Researcher: The target is a HIT domain-containing protein: MENCIFCKIIKGELPSAKIYEDEETLAFLDIQPVQLGHALVIPKKHSDNFSQSLSEVINPLLHVCQKVGEAVKKGVAADGYNVSMNNGEAAGQIVHHLHFHVIPRYFNDGLKPWPHKKYKEGEIASVAAKITREL

The starting binder is a nanobody, numbered sequentially along its chain: QVQLQESGGGLVQAGGSLRLSCAASGSVTSGDVMGWYRQAPGKQREFVAISAIAYTLYAGSVKGRFTISRDNAKNTVYLQMNSLEPEDTAVYYCNVFNYTSIYWGQGTQVTVSA

Predicted starting complex, target first:
Amino acid sequence: MENCIFCKIIKGELPSAKIYEDEETLAFLDIQPVQLGHALVIPKKHSDNFSQSLSEVINPLLHVCQKVGEAVKKGVAADGYNVSMNNGEAAGQIVHHLHFHVIPRYFNDGLKPWPHKKYKEGEIASVAAKITREL
Amino acid sequence: QVQLQESGGGLVQAGGSLRLSCAASGSVTSGDVMGWYRQAPGKQREFVAISAIAYTLYAGSVKGRFTISRDNAKNTVYLQMNSLEPEDTAVYYCNVFNYTSIYWGQGTQVTVSA
Repeated sequence: MENCIFCKIIKGELPSAKIYEDEETLAFLDIQPVQLGHALVIPKKHSDNFSQSLSEVINPLLHVCQKVGEAVKKGVAADGYNVSMNNGEAAGQIVHHLHFHVIPRYFNDGLKPWPHKKYKEGEIASVAAKITREL
Repeated sequence: QVQLQESGGGLVQAGGSLRLSCAASGSVTSGDVMGWYRQAPGKQREFVAISAIAYTLYAGSVKGRFTISRDNAKNTVYLQMNSLEPEDTAVYYCNVFNYTSIYWGQGTQVTVSA
């Protein structure tokens, strides 16, 4: 895609701090990291988001996320890492090229978990049924 | 919308130095990536150096000879080019990009004579 920043990085038209590359996948450091070592794992074949991605695009990414996650953990001496993906604007997706975040984590690093909610009586079964119908 | 104005190009003998400047105006923030690229005659435009909020990067061919610096208060990026070689002859372009937008300057000619 001519207007996609990640496609331009893949083509070498824009630089990046690359950490992994094969024929299908590129990983590089985020320019505005949440933690030092925050990496992005992207398919070289352009896909706008997770919902519209084909299985042959998605499947190789998971293996690379594992490799990159372990390398990031060791390389920055992290205690763990998140692998996450934002699908759609409401979830915080800004770049419309499928990408996974690998974020190194440390005990007491100050990053806060999502707040929790509770179901009302009978609500959990109703919600489960609604979701199951869409599968 | 960002406008870029480059200056500092010219003719210099091999081994000499030049300093390029690029002033950005419009909606530029410190989070935007500013940098320099170059295009020699008959070649593709290539990366030279970038300044991002978290790091800087240099092309291998210029590392140790060129230094990028940035004045965020002026939205200006500089390229100090030392130990210039004839192979550094090119049009040098300023660039600003972020997650959604890319802007290019008009370019400034740098010519290094033997």

Modeller: Every structure and outcome here is a computed prediction, not a measurement.

Researcher: The first trial changes the binder's Ile53 to Val, in CDR2, where isoleucine grazes the target's Ile31 and Gln32. Is that a gain, a loss or neutral for binding?

Modeller: Neutral, as predicted, so the starting sequence remains the working design. The shorter valine makes no steady contact, suggesting those light touches contribute little.

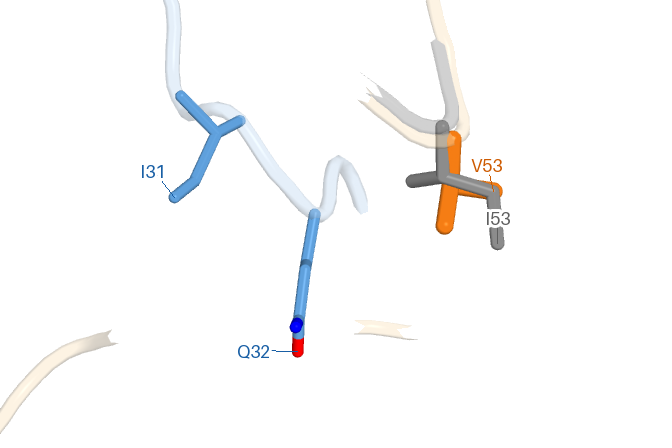
Ile53 to Val near the target's Ile31 and Gln32, with the old side chain gray, the new one orange and target residues blue. The close-ups each come from a single predicted structure, whose polar contacts are dashed; the discussion ignores those that don't recur across predictions.

Researcher: Next come Ala54 to Ile, Tyr99 to Phe and Ser101 to Pro. Ala54 rests on the target's Pro33. In CDR3, Tyr99 hydrogen-bonds to the target's Asp30 and packs against its Ile31 and Val95, while Ser101 brushes its Ile5. Is the combination favourable?

Modeller: No, it is predicted to be strongly unfavourable. No reliable binding pose emerges. Added bulk, a missing hydroxyl or a stiffened loop could each be responsible.

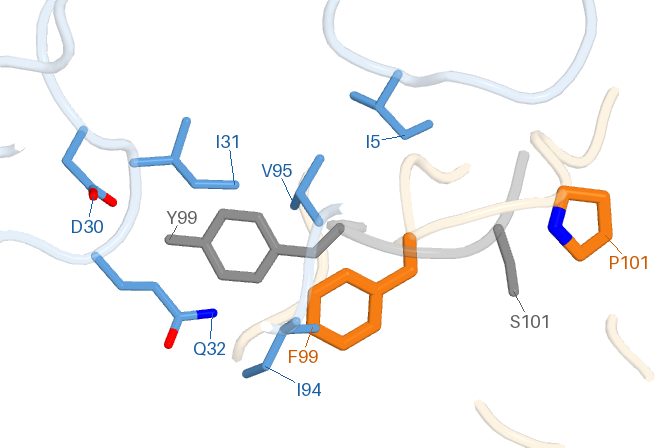
Tyr99 to Phe and Ser101 to Pro, overlaid on the earlier pose near the target's Ile5, Asp30 and Ile31.

Researcher: CDR2's Tyr55 lies against the target's Ala17 and Ile31. Would Tyr55 to Glu bind better or worse than the working design?

Modeller: Much worse, by prediction, with no dependable placement on the target. A charged carboxylate is probably a poor substitute for a ring covering nonpolar side chains.

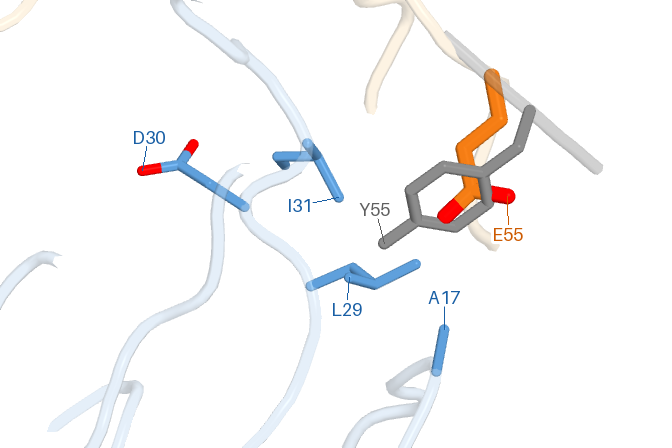
Tyr55 to Glu beside the target's Ala17, Asp30 and Ile31.

Researcher: How would you label Ile53 to Phe, Asn98 to Met and Ser101 to Gly together? Ile53 skims the target's Ile31 and Gln32, and the other two, in CDR3, skim its Ile5.

Modeller: A large predicted loss. The pose becomes uncertain, which such faint contacts don't explain. Crowding or altered loop shape is possible.

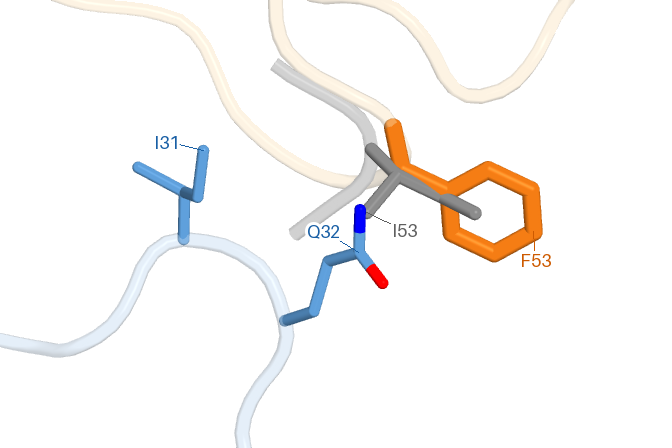
Ile53 to Phe, overlaid on the earlier pose beside the target's Ile31 and Gln32.

Researcher: Are Ala54 to Pro, Phe97 to Lys and Ile102 to Thr favourable? Ala54 meets the target's Pro33. In CDR3, Phe97 covers the target's Leu14, and Ile102 its Ile5, Lys8 and Leu14.

Modeller: No, the prediction is heavily unfavourable, without a credible pose. Placing charged and polar groups against a greasy patch may be costly, though the proline could also contribute.

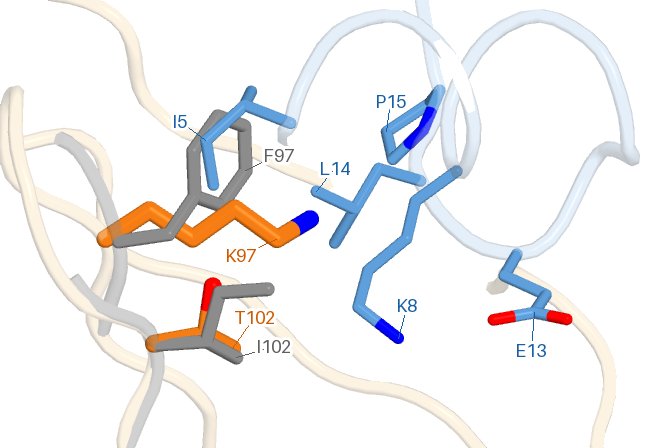
Phe97 to Lys and Ile102 to Thr, overlaid on the earlier pose near the target's Ile5, Lys8 and Leu14.

Researcher: With Ser101 only just reaching the target's Ile5, is Ser101 to Ala alone better or worse?

Modeller: Neither; predicted binding is about the same, and the mutation is not kept. Alanine makes the same glancing contact, so the serine hydroxyl seems dispensable.

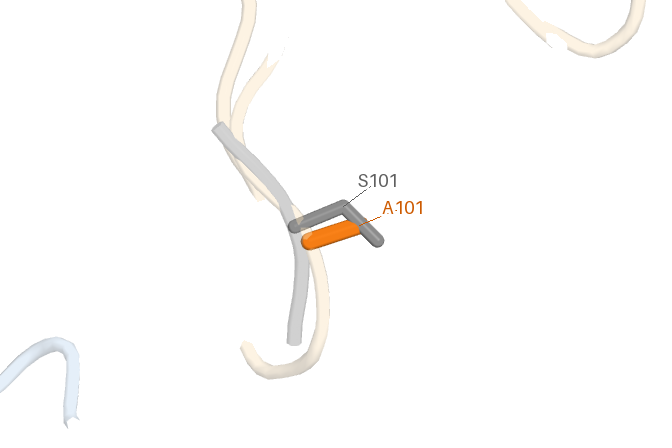
Ser101 to Ala, with no target residue close enough to be drawn.

Researcher: Now take Gly31 to Asp, Ser101 to Thr and Ile102 to Asp. The binder's Gly31, in CDR1, makes a backbone hydrogen bond with the target's Gln32. Ser101 grazes the target's Ile5, and Ile102 packs on its Ile5, Lys8 and Leu14. Gain, loss or neutral?

Modeller: A large computed loss, with no trustworthy pose. Aspartate at 102 might suit the target's Lys8, but would face nonpolar neighbours too. That is plausible as a cause, though not isolated.

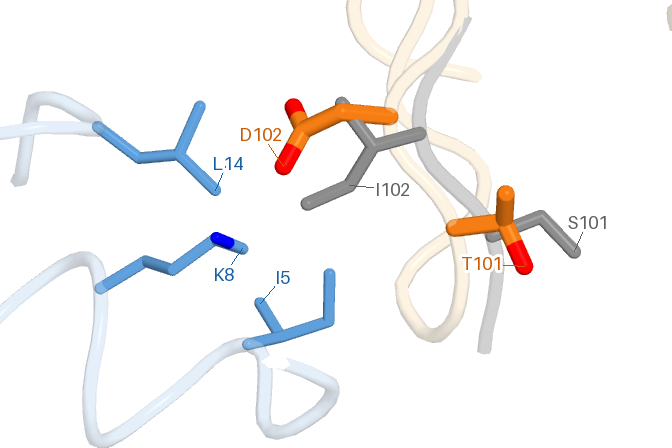
Ser101 to Thr and Ile102 to Asp, overlaid on the earlier pose near the target's Ile5, Lys8 and Leu14.

Researcher: Is Gly31 to Asp with Ile53 to Met and Tyr99 to Phe favourable? The original residues respectively bond to the target's Gln32, brush its Ile31 and Gln32, and bond to its Asp30 while packing nearby.

Modeller: No, it is expected to be very unfavourable. The binder finds no convincing position. Two of these mutations appeared in earlier losing combinations, so blame remains unresolved.

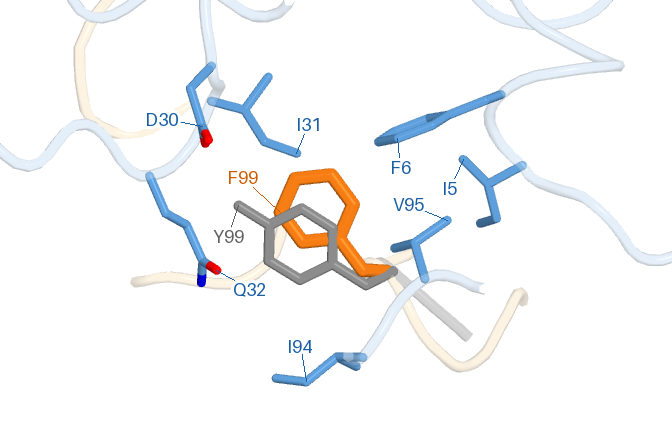
Tyr99 to Phe among the target's Asp30, Ile31, Gln32 and Val95.

Researcher: What about Gly31 to Asn, Tyr55 to Glu and Asn98 to Ser? Gly31 bonds to the target's Gln32, Tyr55 covers its Ala17 and Ile31, and Asn98 skims its Ile5. Better or worse?

Modeller: Far worse in the prediction, and the pose is unresolved. Tyr55 to Glu does that alone, so this says little about its companions.

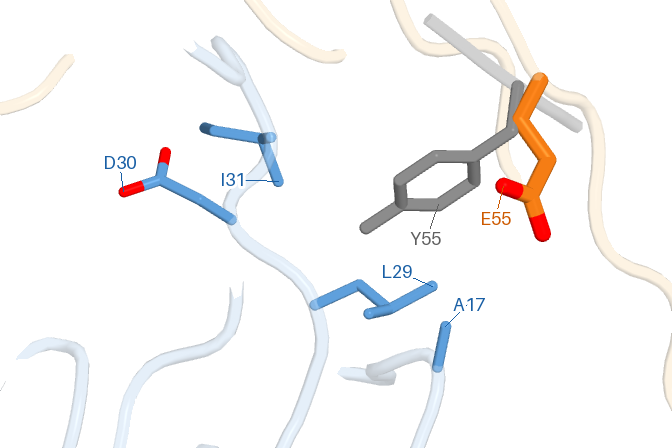
Tyr55 to Glu, overlaid on the earlier pose near the target's Ala17 and Ile31.

Researcher: CDR2's Leu57 sits against the target's Ser16 and Ala17. Which label fits Leu57 to Ile?

Modeller: A predicted loss, though a less severe one. There is no reliable pose. Both side chains are equally large and nonpolar, so branching nearer the backbone may be the difficulty.

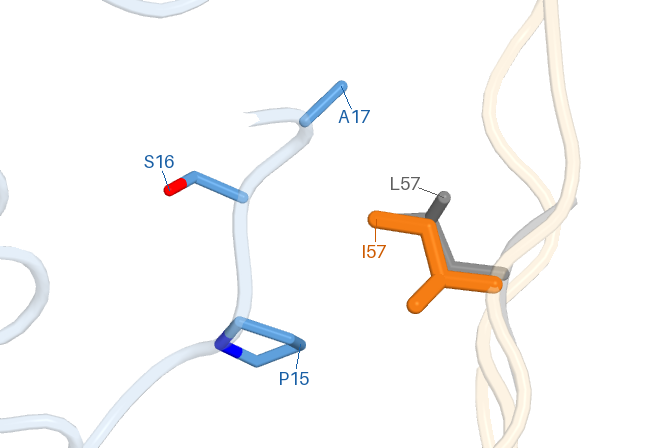
Leu57 to Ile beside the target's Pro15, Ser16 and Ala17.

Researcher: CDR3's Thr100 lightly touches the target's Ile5 and Ile94. Is Thr100 to Pro favourable?

Modeller: No, it is modelled as sharply unfavourable, with no settled pose. Proline restricts the backbone and removes its amide hydrogen, perhaps distorting the loop that presents the binder's Tyr99.

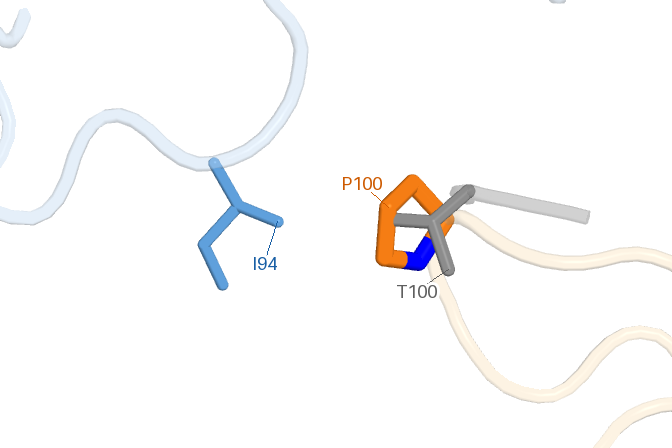
Thr100 to Pro near the target's Ile94.

Researcher: Would Gly31 to Asn alone, at the backbone hydrogen bond to the target's Gln32, bind better or worse?

Modeller: About the same, by prediction, so glycine stays. Asparagine retains the bond and packs against Gln32, and the binder's Tyr99 gains contact with the target's Ile94. There seems to be room for a side chain, although these additions bring no clear benefit.

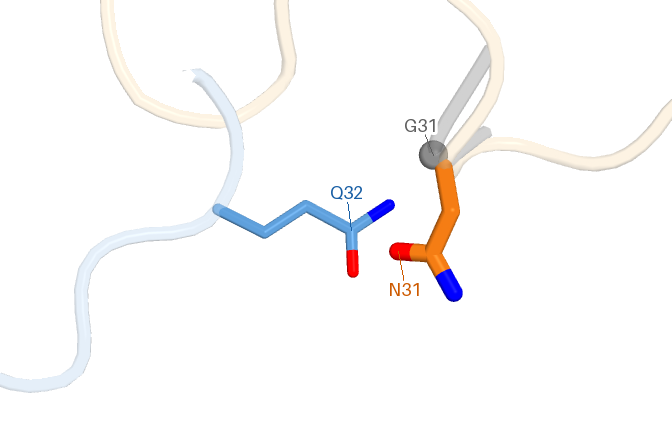
Gly31 to Asn beside the target's Gln32.

Researcher: Take Tyr99 to Phe by itself. Tyrosine bonds to the target's Asp30 and packs on its Ile31 and Val95. Gain, loss or neutral?

Modeller: A large predicted loss, leaving no dependable pose. Only the hydroxyl is removed, so its bond to Asp30 probably anchors the interface. This could suffice to explain both earlier combinations containing the mutation.

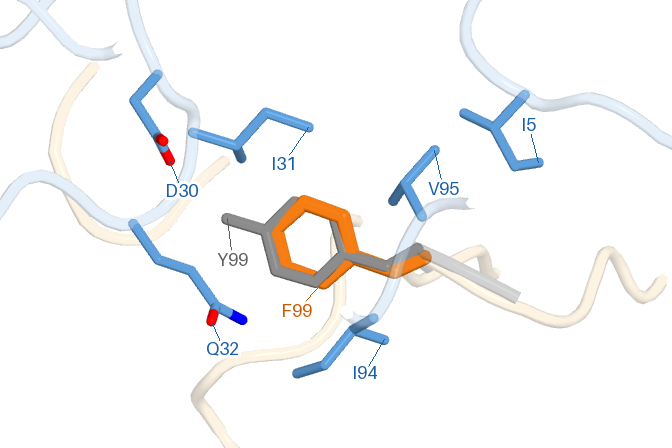
Tyr99 to Phe among the target's Asp30, Ile31, Ile94 and Val95.

Researcher: Is Gly31 to Leu favourable, again where the backbone bond to the target's Gln32 forms?

Modeller: Yes, it is predicted to be favourable and joins the working design. Leucine packs against Gln32, and the backbone bond disappears. Since asparagine also packs there without a gain, a nonpolar surface against the glutamine's carbon chain may be what helps.

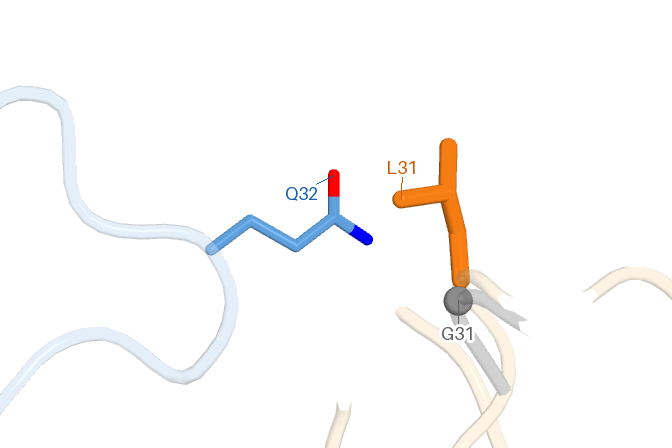
Gly31 to Leu beside the target's Gln32.

Researcher: On that design come Leu57 to Phe, Tyr99 to Phe and Ser101 to Ala. Leu57 now contacts the target's Ser16, Tyr99 bonds to its Asp30 and packs on its Ile31, Gln32 and Val95, and Ser101 grazes its Ile5. Better or worse?

Modeller: Much worse, as computed, with no credible pose. Losing the tyrosine hydroxyl is the likely cause, so phenylalanine at 57 cannot be judged.

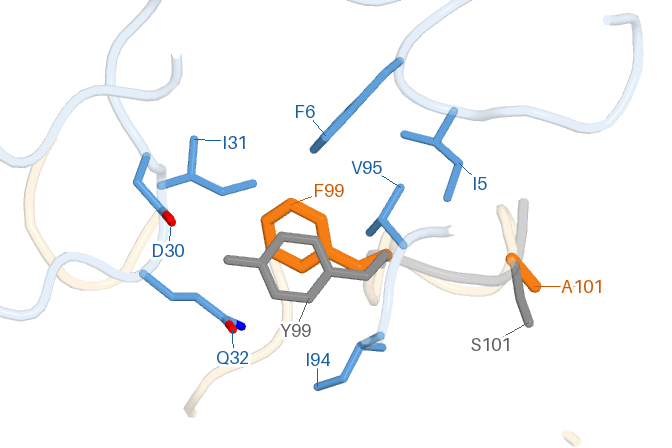
Tyr99 to Phe and Ser101 to Ala near the target's Ile5, Asp30 and Ile31.

Researcher: Phe97 lies on the target's Leu14. How would you label Phe97 to Asn?

Modeller: A large predicted loss, and the binder's placement becomes uncertain. A small polar amide probably cannot replace the ring's hydrophobic cover, consistent with the earlier combination that put lysine here.

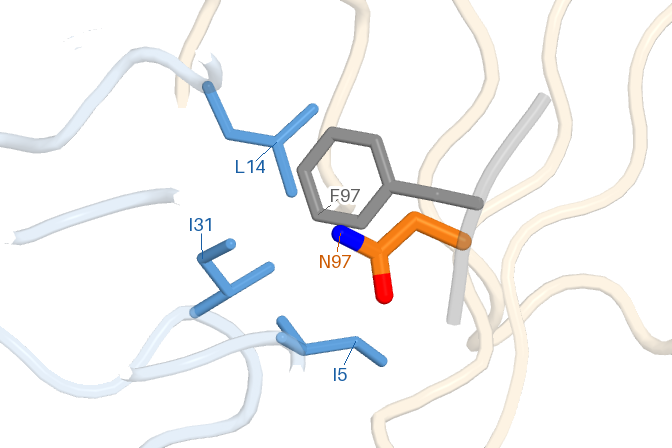
Phe97 to Asn near the target's Ile5, Leu14 and Ile31.

Researcher: Are Ala52 to Ser, Tyr55 to Phe and Leu57 to Met, all in CDR2, favourable? Ala52 brushes the target's Ile31, Tyr55 packs against that residue, and Leu57 meets its Ser16.

Modeller: Yes, the prediction is favourable, and all three enter the working design. Serine still brushes Ile31, phenylalanine keeps the packing, and methionine reaches the target's Pro15 as well as Ser16. Its flexible, unbranched chain may fit better, but no mutation can be credited individually. Unlike position 99, position 55 appears to manage without a hydroxyl.

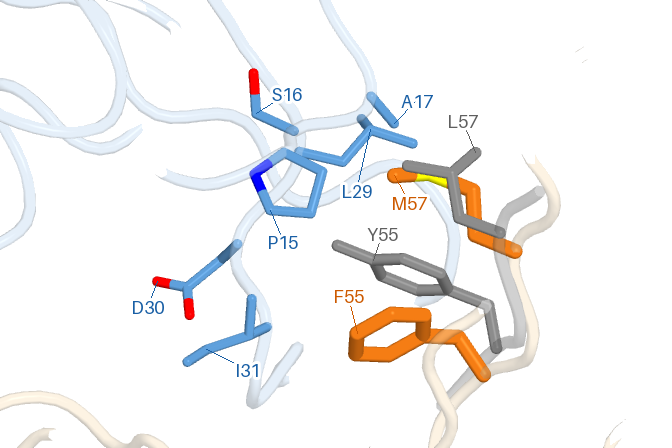
Tyr55 to Phe and Leu57 to Met near the target's Pro15, Ser16 and Ile31.

Researcher: CDR2's Ile50 packs against the target's Pro15. Would Ile50 to Tyr bind better or worse?

Modeller: Far worse, according to the prediction, so isoleucine stays. Tyrosine still packs on Pro15, and the binder's framework Tyr37 gains a hydrogen bond to the backbone of the target's Glu13. These contacts don't explain the drop, though the larger ring may crowd the site.

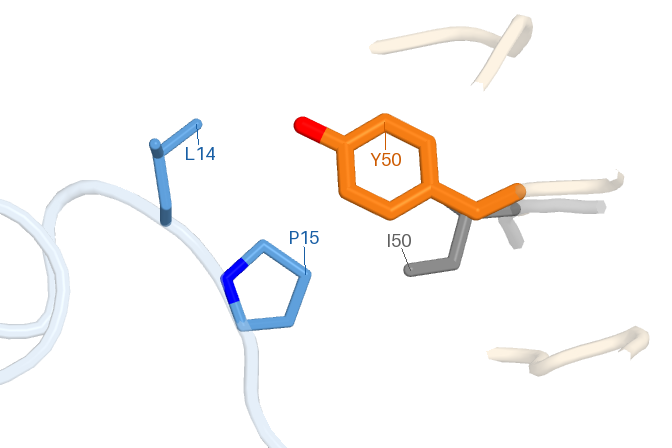
Ile50 to Tyr beside the target's Leu14 and Pro15.

Researcher: Which design is best overall?

Modeller: The one carrying Gly31 to Leu, Ala52 to Ser, Tyr55 to Phe and Leu57 to Met. It is predicted to bind far better than the start, with moderate confidence in its interface: QVQLQESGGGLVQAGGSLRLSCAASGSVTSLDVMGWYRQAPGKQREFVAISSIAFTMYAGSVKGRFTISRDNAKNTVYLQMNSLEPEDTAVYYCNVFNYTSIYWGQGTQVTVSA

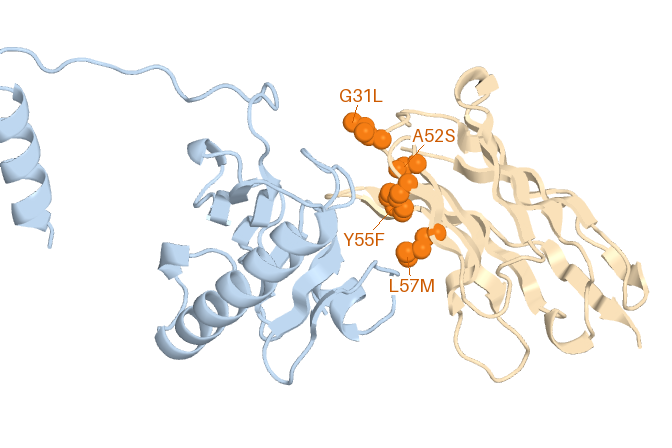
The final complex, with the target pale blue, the binder pale orange and side chains that differ from the start as orange spheres.

Researcher: What does this target want from a binder?

Modeller: The predictions favour a largely nonpolar surface with a polar anchor, the binder's Tyr99, bonded to the target's Asp30 and packed among its Ile31, Gln32, Ile94 and Val95. Around that, they favour Leu31 against the target's Gln32, an aromatic ring at 55 on its Ile31, and Phe97 on its Leu14. The binder's Ile50 and Met57 cover the target's Pro15, alongside framework Tyr37 and Phe47, which are untested. Its Val33, also untested, meets the target's Ile31. Ile102, against the target's Ile5 and Lys8, probably needs to stay hydrophobic, though it changes only in combinations.

Small changes at binder positions 53 and 101 appear tolerated. The predictions argue against removing the hydroxyl at 99, and against glutamate at 55, asparagine at 97, isoleucine at 57, proline at 100 and tyrosine at 50.